The target was an ASCH domain-containing protein from Eubacterium. The site addressed on it combined a largely hydrophobic helical surface with an acidic loop, and the binder was a nanobody (VHH) of 124 residues.

Target sequence: MKAISIHQPWANYVVLGLKQYETRSWHTKIRGRVAIHAAKIKNLEYEEGMALGAIIGTVEITDCFPVELLRNSLSKDEIKRGDFSDGRYAWELKHPVYFEKPILLRGYQGFWNLDDNLLKQIEKQSGAC

Starting nanobody: QVQLVESVGGLVQPGDSLRLSCAASGPIFHKLTIAWFRQVPGKEREFVSHITSGGRTNYADSVEGRFTISRDSAKRTVYLQMNTLAPEDTAAYYCAAAFLVRDSSGFEYFVLSWGQGTLVTVSS

The predicted pose of the binder on its target:
Amino acid sequence: MKAISIHQPWANYVVLGLKQYETRSWHTKIRGRVAIHAAKIKNLEYEEGMALGAIIGTVEITDCFPVELLRNSLSKDEIKRGDFSDGRYAWELKHPVYFEKPILLRGYQGFWNLDDNLLKQIEKQSGAC
Amino acid sequence: QVQLVESVGGLVQPGDSLRLSCAASGPIFHKLTIAWFRQVPGKEREFVSHITSGGRTNYADSVEGRFTISRDSAKRTVYLQMNTLAPEDTAAYYCAAAFLVRDSSGFEYFVLSWGQGTLVTVSS
């Protein structure tokens, strides 16, 4: 399982099922379940209930579209919750899982691999039921 | 998914008090800021008050000292006690559930859900 960093509060939107597309300047061929790492934006203060520097859940990447193909199908809430500027790619997200206990971890750019101990912790919160 | 249900508002006279409630459903209530906004027809929705997940409160200057926001985590409910009501307080009142961020210019609300709105009328 790979991980990817998303800035708060958009990381919360993803794992709570309130954001169906993650947009980036780059296309991805990655599909399947990925871990969502929550990162802070420099110079912002976040309220105490918002997890930072942590894996906060998982989501399934199911497809990747140029944003231009989605423009007329997006809800107002989806547009407000992402950057859907021309030339970007939207990664379709399904089956979000939210973690009650954040897993503290430093983030990296792009996709990165998780060690076996982290994978075991993720499985305890994702697949126990 | 957070659903918010405001209490019924009312028609009151100047100087009266009224308490609004905002009941939240969903598992993440304890992680959210709950805010009250109000709107007069033809005007933009304006901030009234918020209470963070940690219980910190903030008030618009126009209501500070008259309104009190409080949170009951066991009932998943936020209350707005409105005292010394004036005709200027006449509006539709909306609760919102949000993630709260602060930058150098103030608070930013990342709203997940709005309540349906409740009308408060203070007769002139």
């Amino acid at each position: 399982m790979k991980a990817i960093s998303i800035h708060q509060p958009w990381a919360n939107y993803v794992v709570l099922g309130l954001k169906q597309y993650e947009t980036r300047s780059w296309h991805t061929k990655i599909r399947g379940r990925v871990a969502i790492h929550a990162a802070k934006i420099k110079n912002l203060e976040y309220e105490e209930g918002m997890a930072l520097g942590a894996i906060i859940g998982t989501v399934e990447i199911t497809d990747c579209f140029p944003v231009e193909l989605l423009r007329n199908s997006l809800s107002k809430d989806e547009i407000k919750r992402g950057d859907f500027s021309d030339g970007r790619y939207a990664w379709e997200l399904k089956h979000p899982v939210y973690f009650e206990k954040p897993i503290l971890l430093r983030g990296y750019q792009g996709f990165w691999n998780l060690d076996d101990n982290l994978l075991k912790q993720i499985e305890k919160q994702s697949g126990a039921c | 998914q957070v659903q918010l249900v405001e209490s019924v508002g009312g028609l009151v006279q100047p100087g009266d008090s009224l308490r609004l409630s905002c009941a939240a459903s969903g598992p993440i209530f304890h992680k959210l800021t709950i805010a009250w906004f109000r709107q007069v027809p033809g005007k933009e929705r304006e901030f009234v008050s918020h209470i963070t997940s940690g219980g910190r409160t903030n008030y618009a200057d126009s209501v500070e000292g008259r309104f009190t926001i409080s949170r009951d985590s066991a009932k998943r409910t936020v209350y707005l006690q409105m005292n010394t009501l004036a005709p200027e307080d006449t509006a539709a009142y909306y609760c919102a559930a949000a993630f709260l961020v602060r930058d150098s210019s103030g608070f930013e609300y990342f709203v997940l859900s709005w309540g349906q709105g409740t009308l408060v009328t203070v007769s002139s």

Residues are numbered sequentially along each chain, without an antibody numbering scheme. All structures and outcomes described here were predicted by computation, and none was checked by experiment.

In the starting complex, the nanobody's CDR3 spanned both parts of the site. Its F99, F110 and L112 covered the surface around target P9, Y13, L16 and L18, while its residues 100 to 102 ran alongside target E45 to E47. CDR1 reached target L16 and Y98. This nanobody served as the first lead.

The first design combined T33R in CDR1 with V111W in CDR3. T33 had formed a hydrogen bond to target E47, whereas V111 only grazed target Y13 and R81. The design ranked far lower than the start, and no reliable binding pose emerged. Arginine might have complemented the glutamate, but both substitutions added bulk that the interface may not have accommodated.

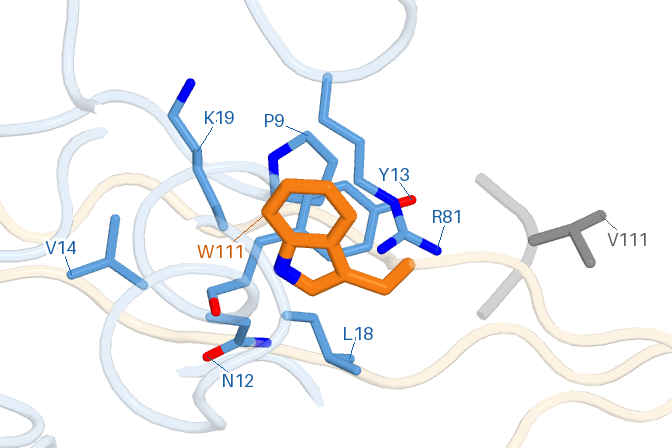
V111W overlaid on the earlier pose near target Y13, L18 and R81, with the old side chain gray, the new one orange and target residues blue. Dashes in these pictures mark polar contacts in a single prediction; the discussion ignores those that don't recur across predictions.

T52L in CDR2 was next paired with R102D in CDR3. T52 had no consistent partner, but R102 held target E45 through both a salt bridge and a backbone hydrogen bond. This design was far inferior by the score and could not be placed with confidence. Repulsion between the new aspartate and the acidic loop was a plausible cause, although T52L was not tested separately.

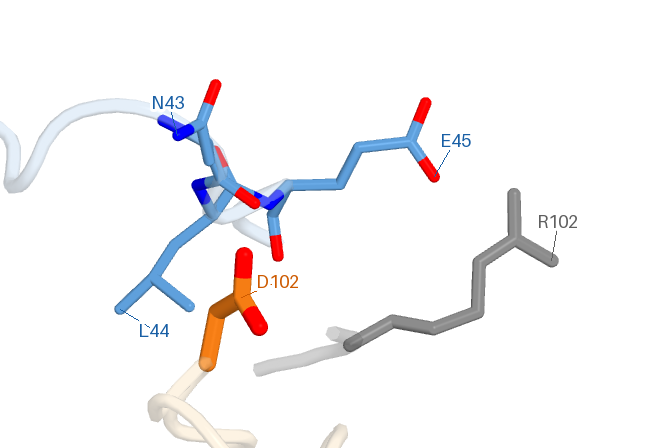
R102D overlaid on the earlier pose, beside target N43, L44 and E45.

I28V and F99L made two hydrophobic side chains smaller. I28 in CDR1 had rested on target L16, and F99 lay among target P9, N12, L16 and M50. The pair ranked far lower, leaving the binding geometry uncertain. Leucine may have been unable to fill the space occupied by the aromatic ring, and valine may have offered L16 less cover.

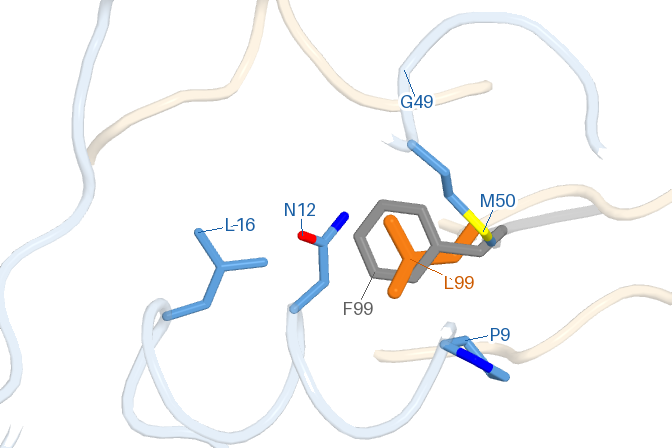
F99L among target P9, N12, L16 and M50.

Within CDR3, D103T was combined with L112I. D103 had only brushed target L44, while L112 lay against target Y13 and L18 and hydrogen-bonded through its backbone to target R81. The design ranked higher and became the current lead, carrying both substitutions forward. T103 remained peripheral, and I112 kept the hydrophobic contacts without the R81 bond. Elsewhere, binder H30 gained a hydrogen bond to target E100, and binder F110 lost contact with target W10. Removing a negative charge near the acidic loop may have helped, as may the different branching of isoleucine.

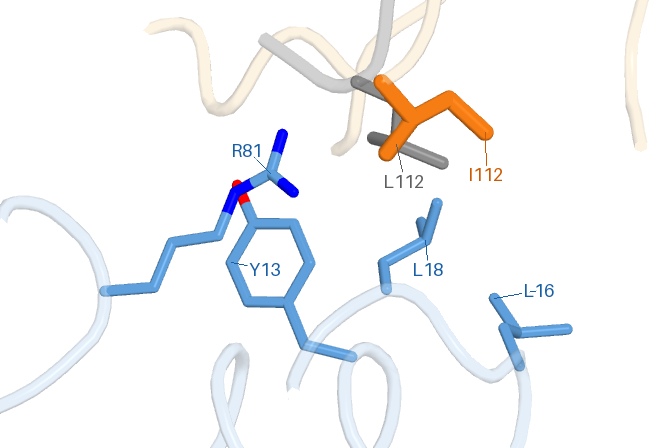
L112I with target Y13, L16, L18 and R81.

The next design carried I28L and F99Q. In the current lead, I28 touched target L16 and Y98, and F99 touched target N12, L16 and M50. By the score the result was far inferior, with no dependable pose. A polar amide was probably a poor match for this mostly nonpolar patch, though a contribution from I28L could not be excluded.

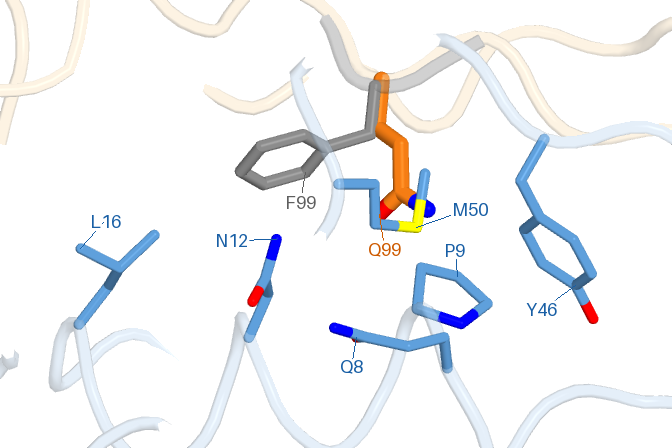
F99Q superimposed on the earlier pose, with target P9, N12, L16 and M50.

K31L in CDR1 was introduced together with V101A in CDR3. K31 had lain against target G49 and Y98 and formed a salt bridge with target E100; V101 had contacted target L44 and Y46. This design was superior by the score, and both substitutions entered the current lead. L31 gave up the salt bridge but added target L16 to its contacts with G49 and Y98, while A101 kept both of valine's partners. Binder F99 now reached target Y13, R102 paired with target E47, and the backbone of I112 bonded to target R81. Binder I28 and F110 lost contact with target Y98 and Y13, respectively. Leucine plausibly extended the hydrophobic interface, and alanine may have let CDR3 settle differently, but their effects were not separated.

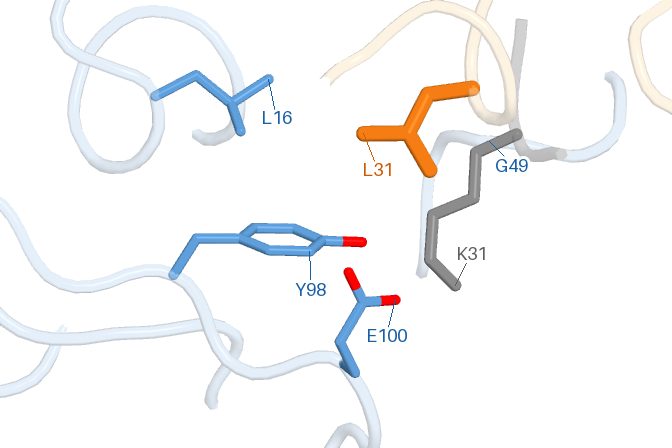
K31L beside target L16, G49, Y98 and E100.

L31F and R102K followed, replacing the leucine that touched target L16, G49 and Y98 and the arginine that engaged target E45 and E47. The design ranked far lower than the current lead. F31 retained only Y98. K102 formed a salt bridge with E45 and backbone bonds to E45 and Y46, but the backbone bond of binder L100 moved from target E47 to E48, and binder H30 lost target E100. The pairing with the acidic loop appeared to have shifted, and the new contacts evidently did not compensate.

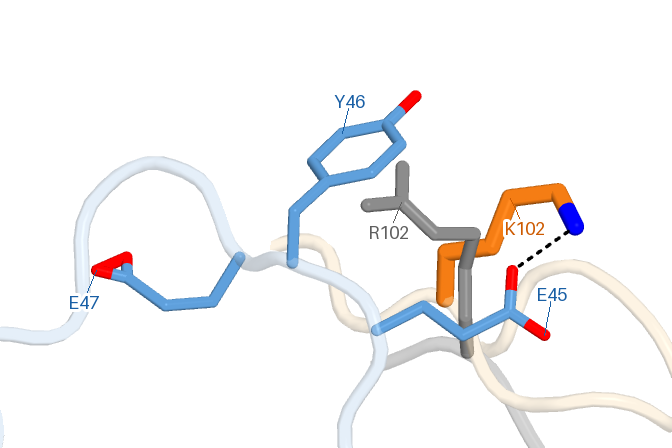
R102K alongside target E45, Y46 and E47.

Another design joined H30N in CDR1 to the reversion I112L. H30 had hydrogen-bonded to target E100, and I112 had contacted target Y13, L18 and R81. It was inferior by the score. N30 found no stable partner, while L112 kept Y13 and L18 but lacked the backbone bond to R81. Because leucine had made that bond in the starting complex, its loss could not simply be blamed on the side chain, and the missing histidine contact may also have mattered.

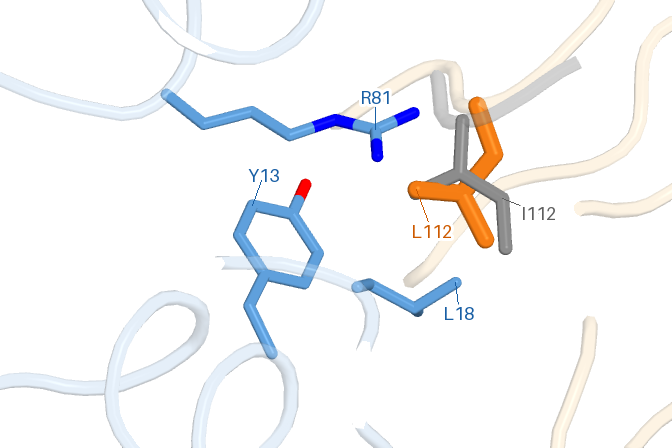
I112L with target Y13, L18 and R81.

F107N and I112N placed asparagines in CDR3, where F107 had made only glancing contact with target E47 and I112 had covered target Y13 and L18. The design ranked far lower and yielded no trustworthy complex. A short polar side chain at 112 probably could not replace the nonpolar packing that both leucine and isoleucine supplied, although F107 might also have supported the shape of CDR3.

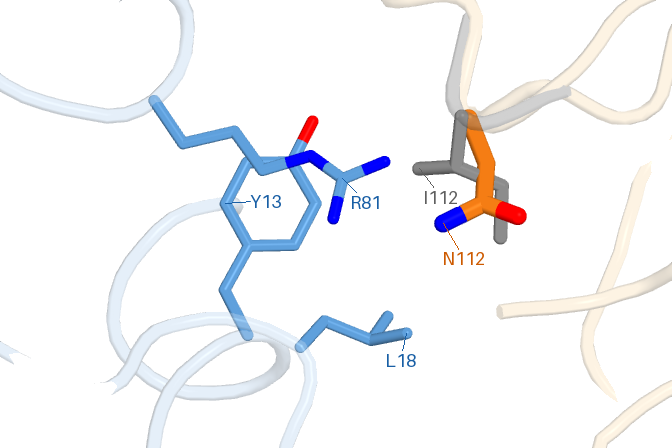
I112N overlaid on the earlier pose, near target Y13, L18 and R81.

Positions 31 and 102 were then changed by L31N and R102Y, affecting the contacts with target L16, G49 and Y98 and with target E45 and E47, respectively. This combination was far inferior by the score. N31 merely skimmed the target, and Y102 made backbone bonds to target E45 and Y46 but could form no salt bridge. As with L31F and R102K, the bonds from binder H30 to target E100 and from binder L100 to target E47 disappeared. Reduced hydrophobic packing and a displaced loop pairing were both likely contributors.

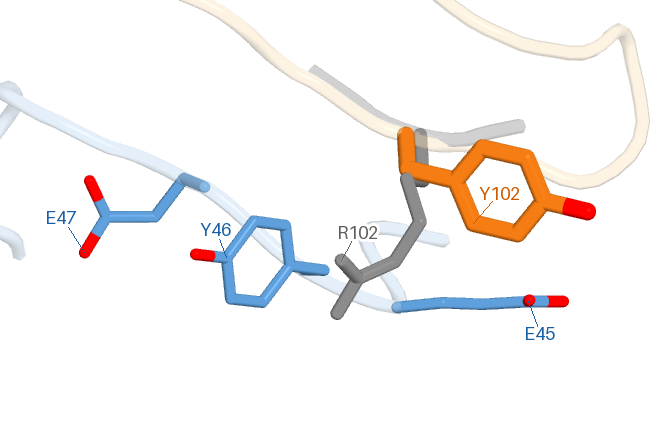
R102Y next to target E45, Y46 and E47.

R102F was tested with F110V, exchanging the arginine at target E45 and E47 and the aromatic ring that rested on target P9. The design ranked far lower, and its pose was unresolved. Losing charge complementarity in one part of CDR3 and nonpolar surface in another could have accounted for this.

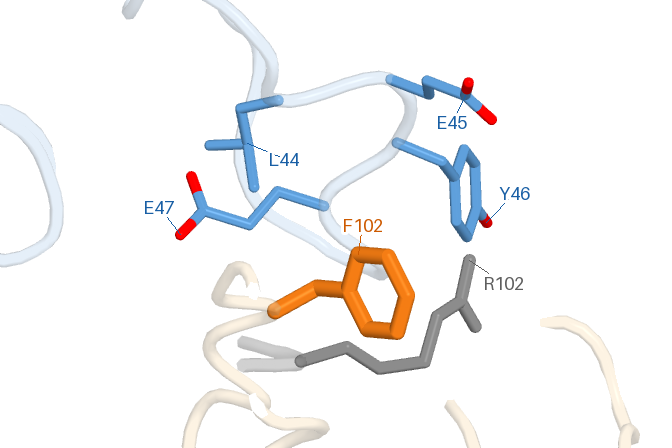
R102F with target L44, E45, Y46 and E47.

L31F was also combined with R56L in CDR2. L31 had spanned target L16, G49 and Y98, and R56 had formed a salt bridge with target E47. By the score, the design was far inferior. L56 made no lasting contact, F31 again touched only Y98, and binder H30 again lost target E100. The recurrence suggested that phenylalanine fitted this position poorly, although neither design containing it isolated the substitution.

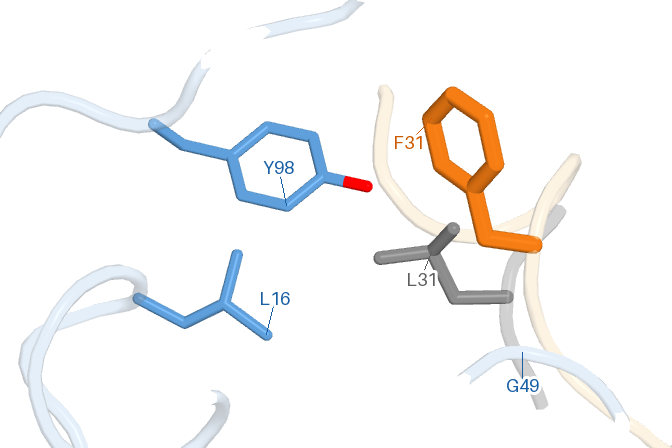
L31F beside target L16, G49 and Y98.

R56K and F99P altered the salt-bridge partner of target E47 and the ring now surrounded by target P9, N12, Y13, L16 and M50. The design ranked far lower, without a credible binding pose. Lysine preserved the charge, so the likelier cause was proline, which both removed the ring and constrained the backbone just before the segment paired with the acidic loop.

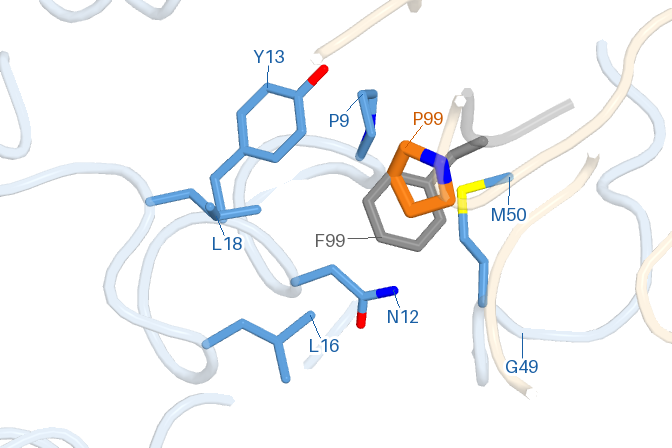
F99P superimposed on the earlier pose, among target P9, N12, Y13, L16 and M50.

E108L and V111I changed two CDR3 residues that had no persistent contact with the target. The design ranked higher and became the current lead, with both substitutions retained. L108 now lay against target L44, whereas I111 still had no regular partner. The gain plausibly came from the added hydrophobic contact and the removal of a carboxylate near an acidic surface, though an indirect effect of I111 remained possible.

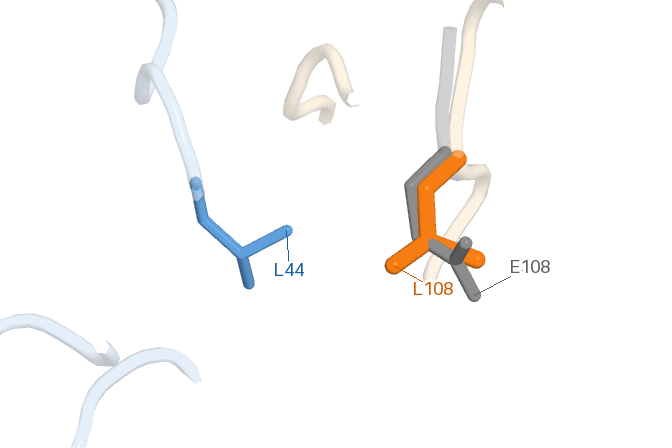
E108L and target L44.

I28F was paired with F110K, at positions that had touched target L16 and P9, respectively. The result was far inferior by the score, and the nanobody could not be positioned reliably. Lysine may have brought an unfavorable charge onto a nonpolar surface, and the larger residue at 28 may have crowded L16.

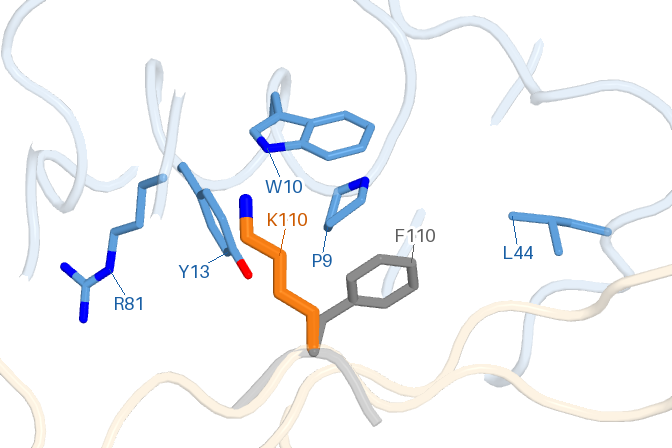
F110K overlaid on the earlier pose, near target P9, W10, Y13 and R81.

S53H in CDR2 accompanied L100Y in CDR3. S53 had lightly touched target E48 and G49, while L100 lay against target E47 and bonded to its backbone. The design ranked far lower. Y100 preserved those interactions and H53 remained marginal, so the local contacts did not explain the result. However, binder H30, L31 and R56 lost their respective contacts with target E100, G49 and E47, suggesting that the added bulk disturbed neighboring loops.

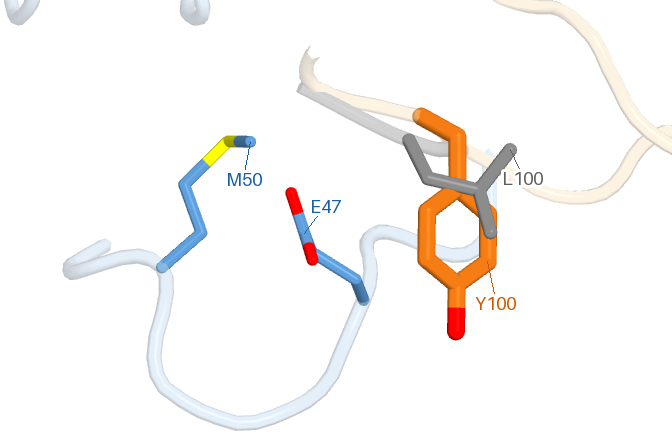
L100Y with target E47 and M50.

R56K was then combined with F99V. In the current lead, R56 formed salt bridges with target E47 and E48, and F99 contacted target P9, N12, Y13 and M50. The design was far inferior by the score and gave no well-defined pose. Valine was probably too small to replace the ring, consistent with the other substitutions at 99, although lysine might also have bridged the glutamates less well.

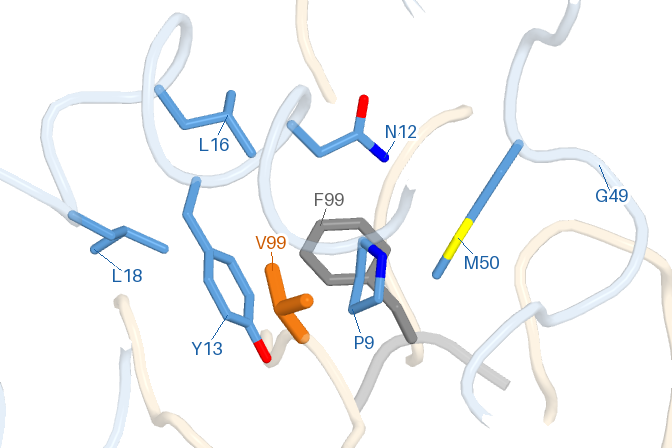
F99V among target P9, N12, Y13, L16 and M50.

The best design overall carried K31L, V101A, D103T, E108L, V111I and L112I. It ranked far higher than the starting nanobody, and its interface was predicted with confidence.

Its sequence was: QVQLVESVGGLVQPGDSLRLSCAASGPIFHLLTIAWFRQVPGKEREFVSHITSGGRTNYADSVEGRFTISRDSAKRTVYLQMNTLAPEDTAAYYCAAAFLARTSSGFLYFIISWGQGTLVTVSS

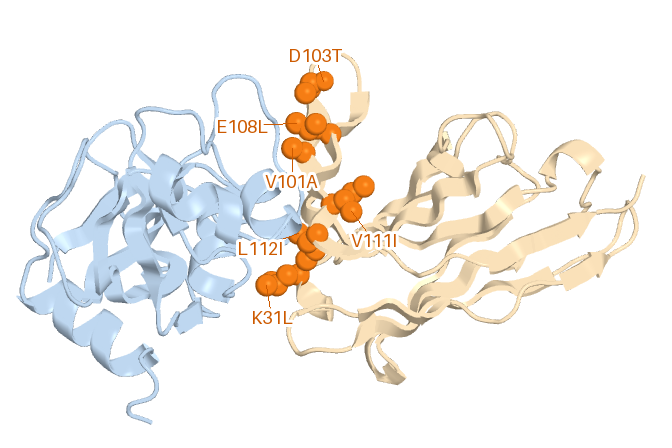
The whole final complex, with the target pale blue, the binder pale orange and the side chains that differ from the start as orange spheres.

Taken together, the predictions favored hydrophobic coverage of the target's helical surface: phenylalanines at binder positions 99 and 110, isoleucines at 28 and 112, and leucine at 31, with H30 bonding to target E100 nearby. Along the acidic loop, they favored backbone pairing through binder L100 and R102, a small residue at 101, arginines at 56 and 102, a neutral residue at 103, and leucine at 108 against target L44. They disfavored acidic side chains near that loop, smaller or polar replacements for the two phenylalanines, asparagine at 31 or 112, and extra bulk around 31, 33 and 100. Because substitutions were always made in pairs, this overall pattern was better supported than the preference at any single position.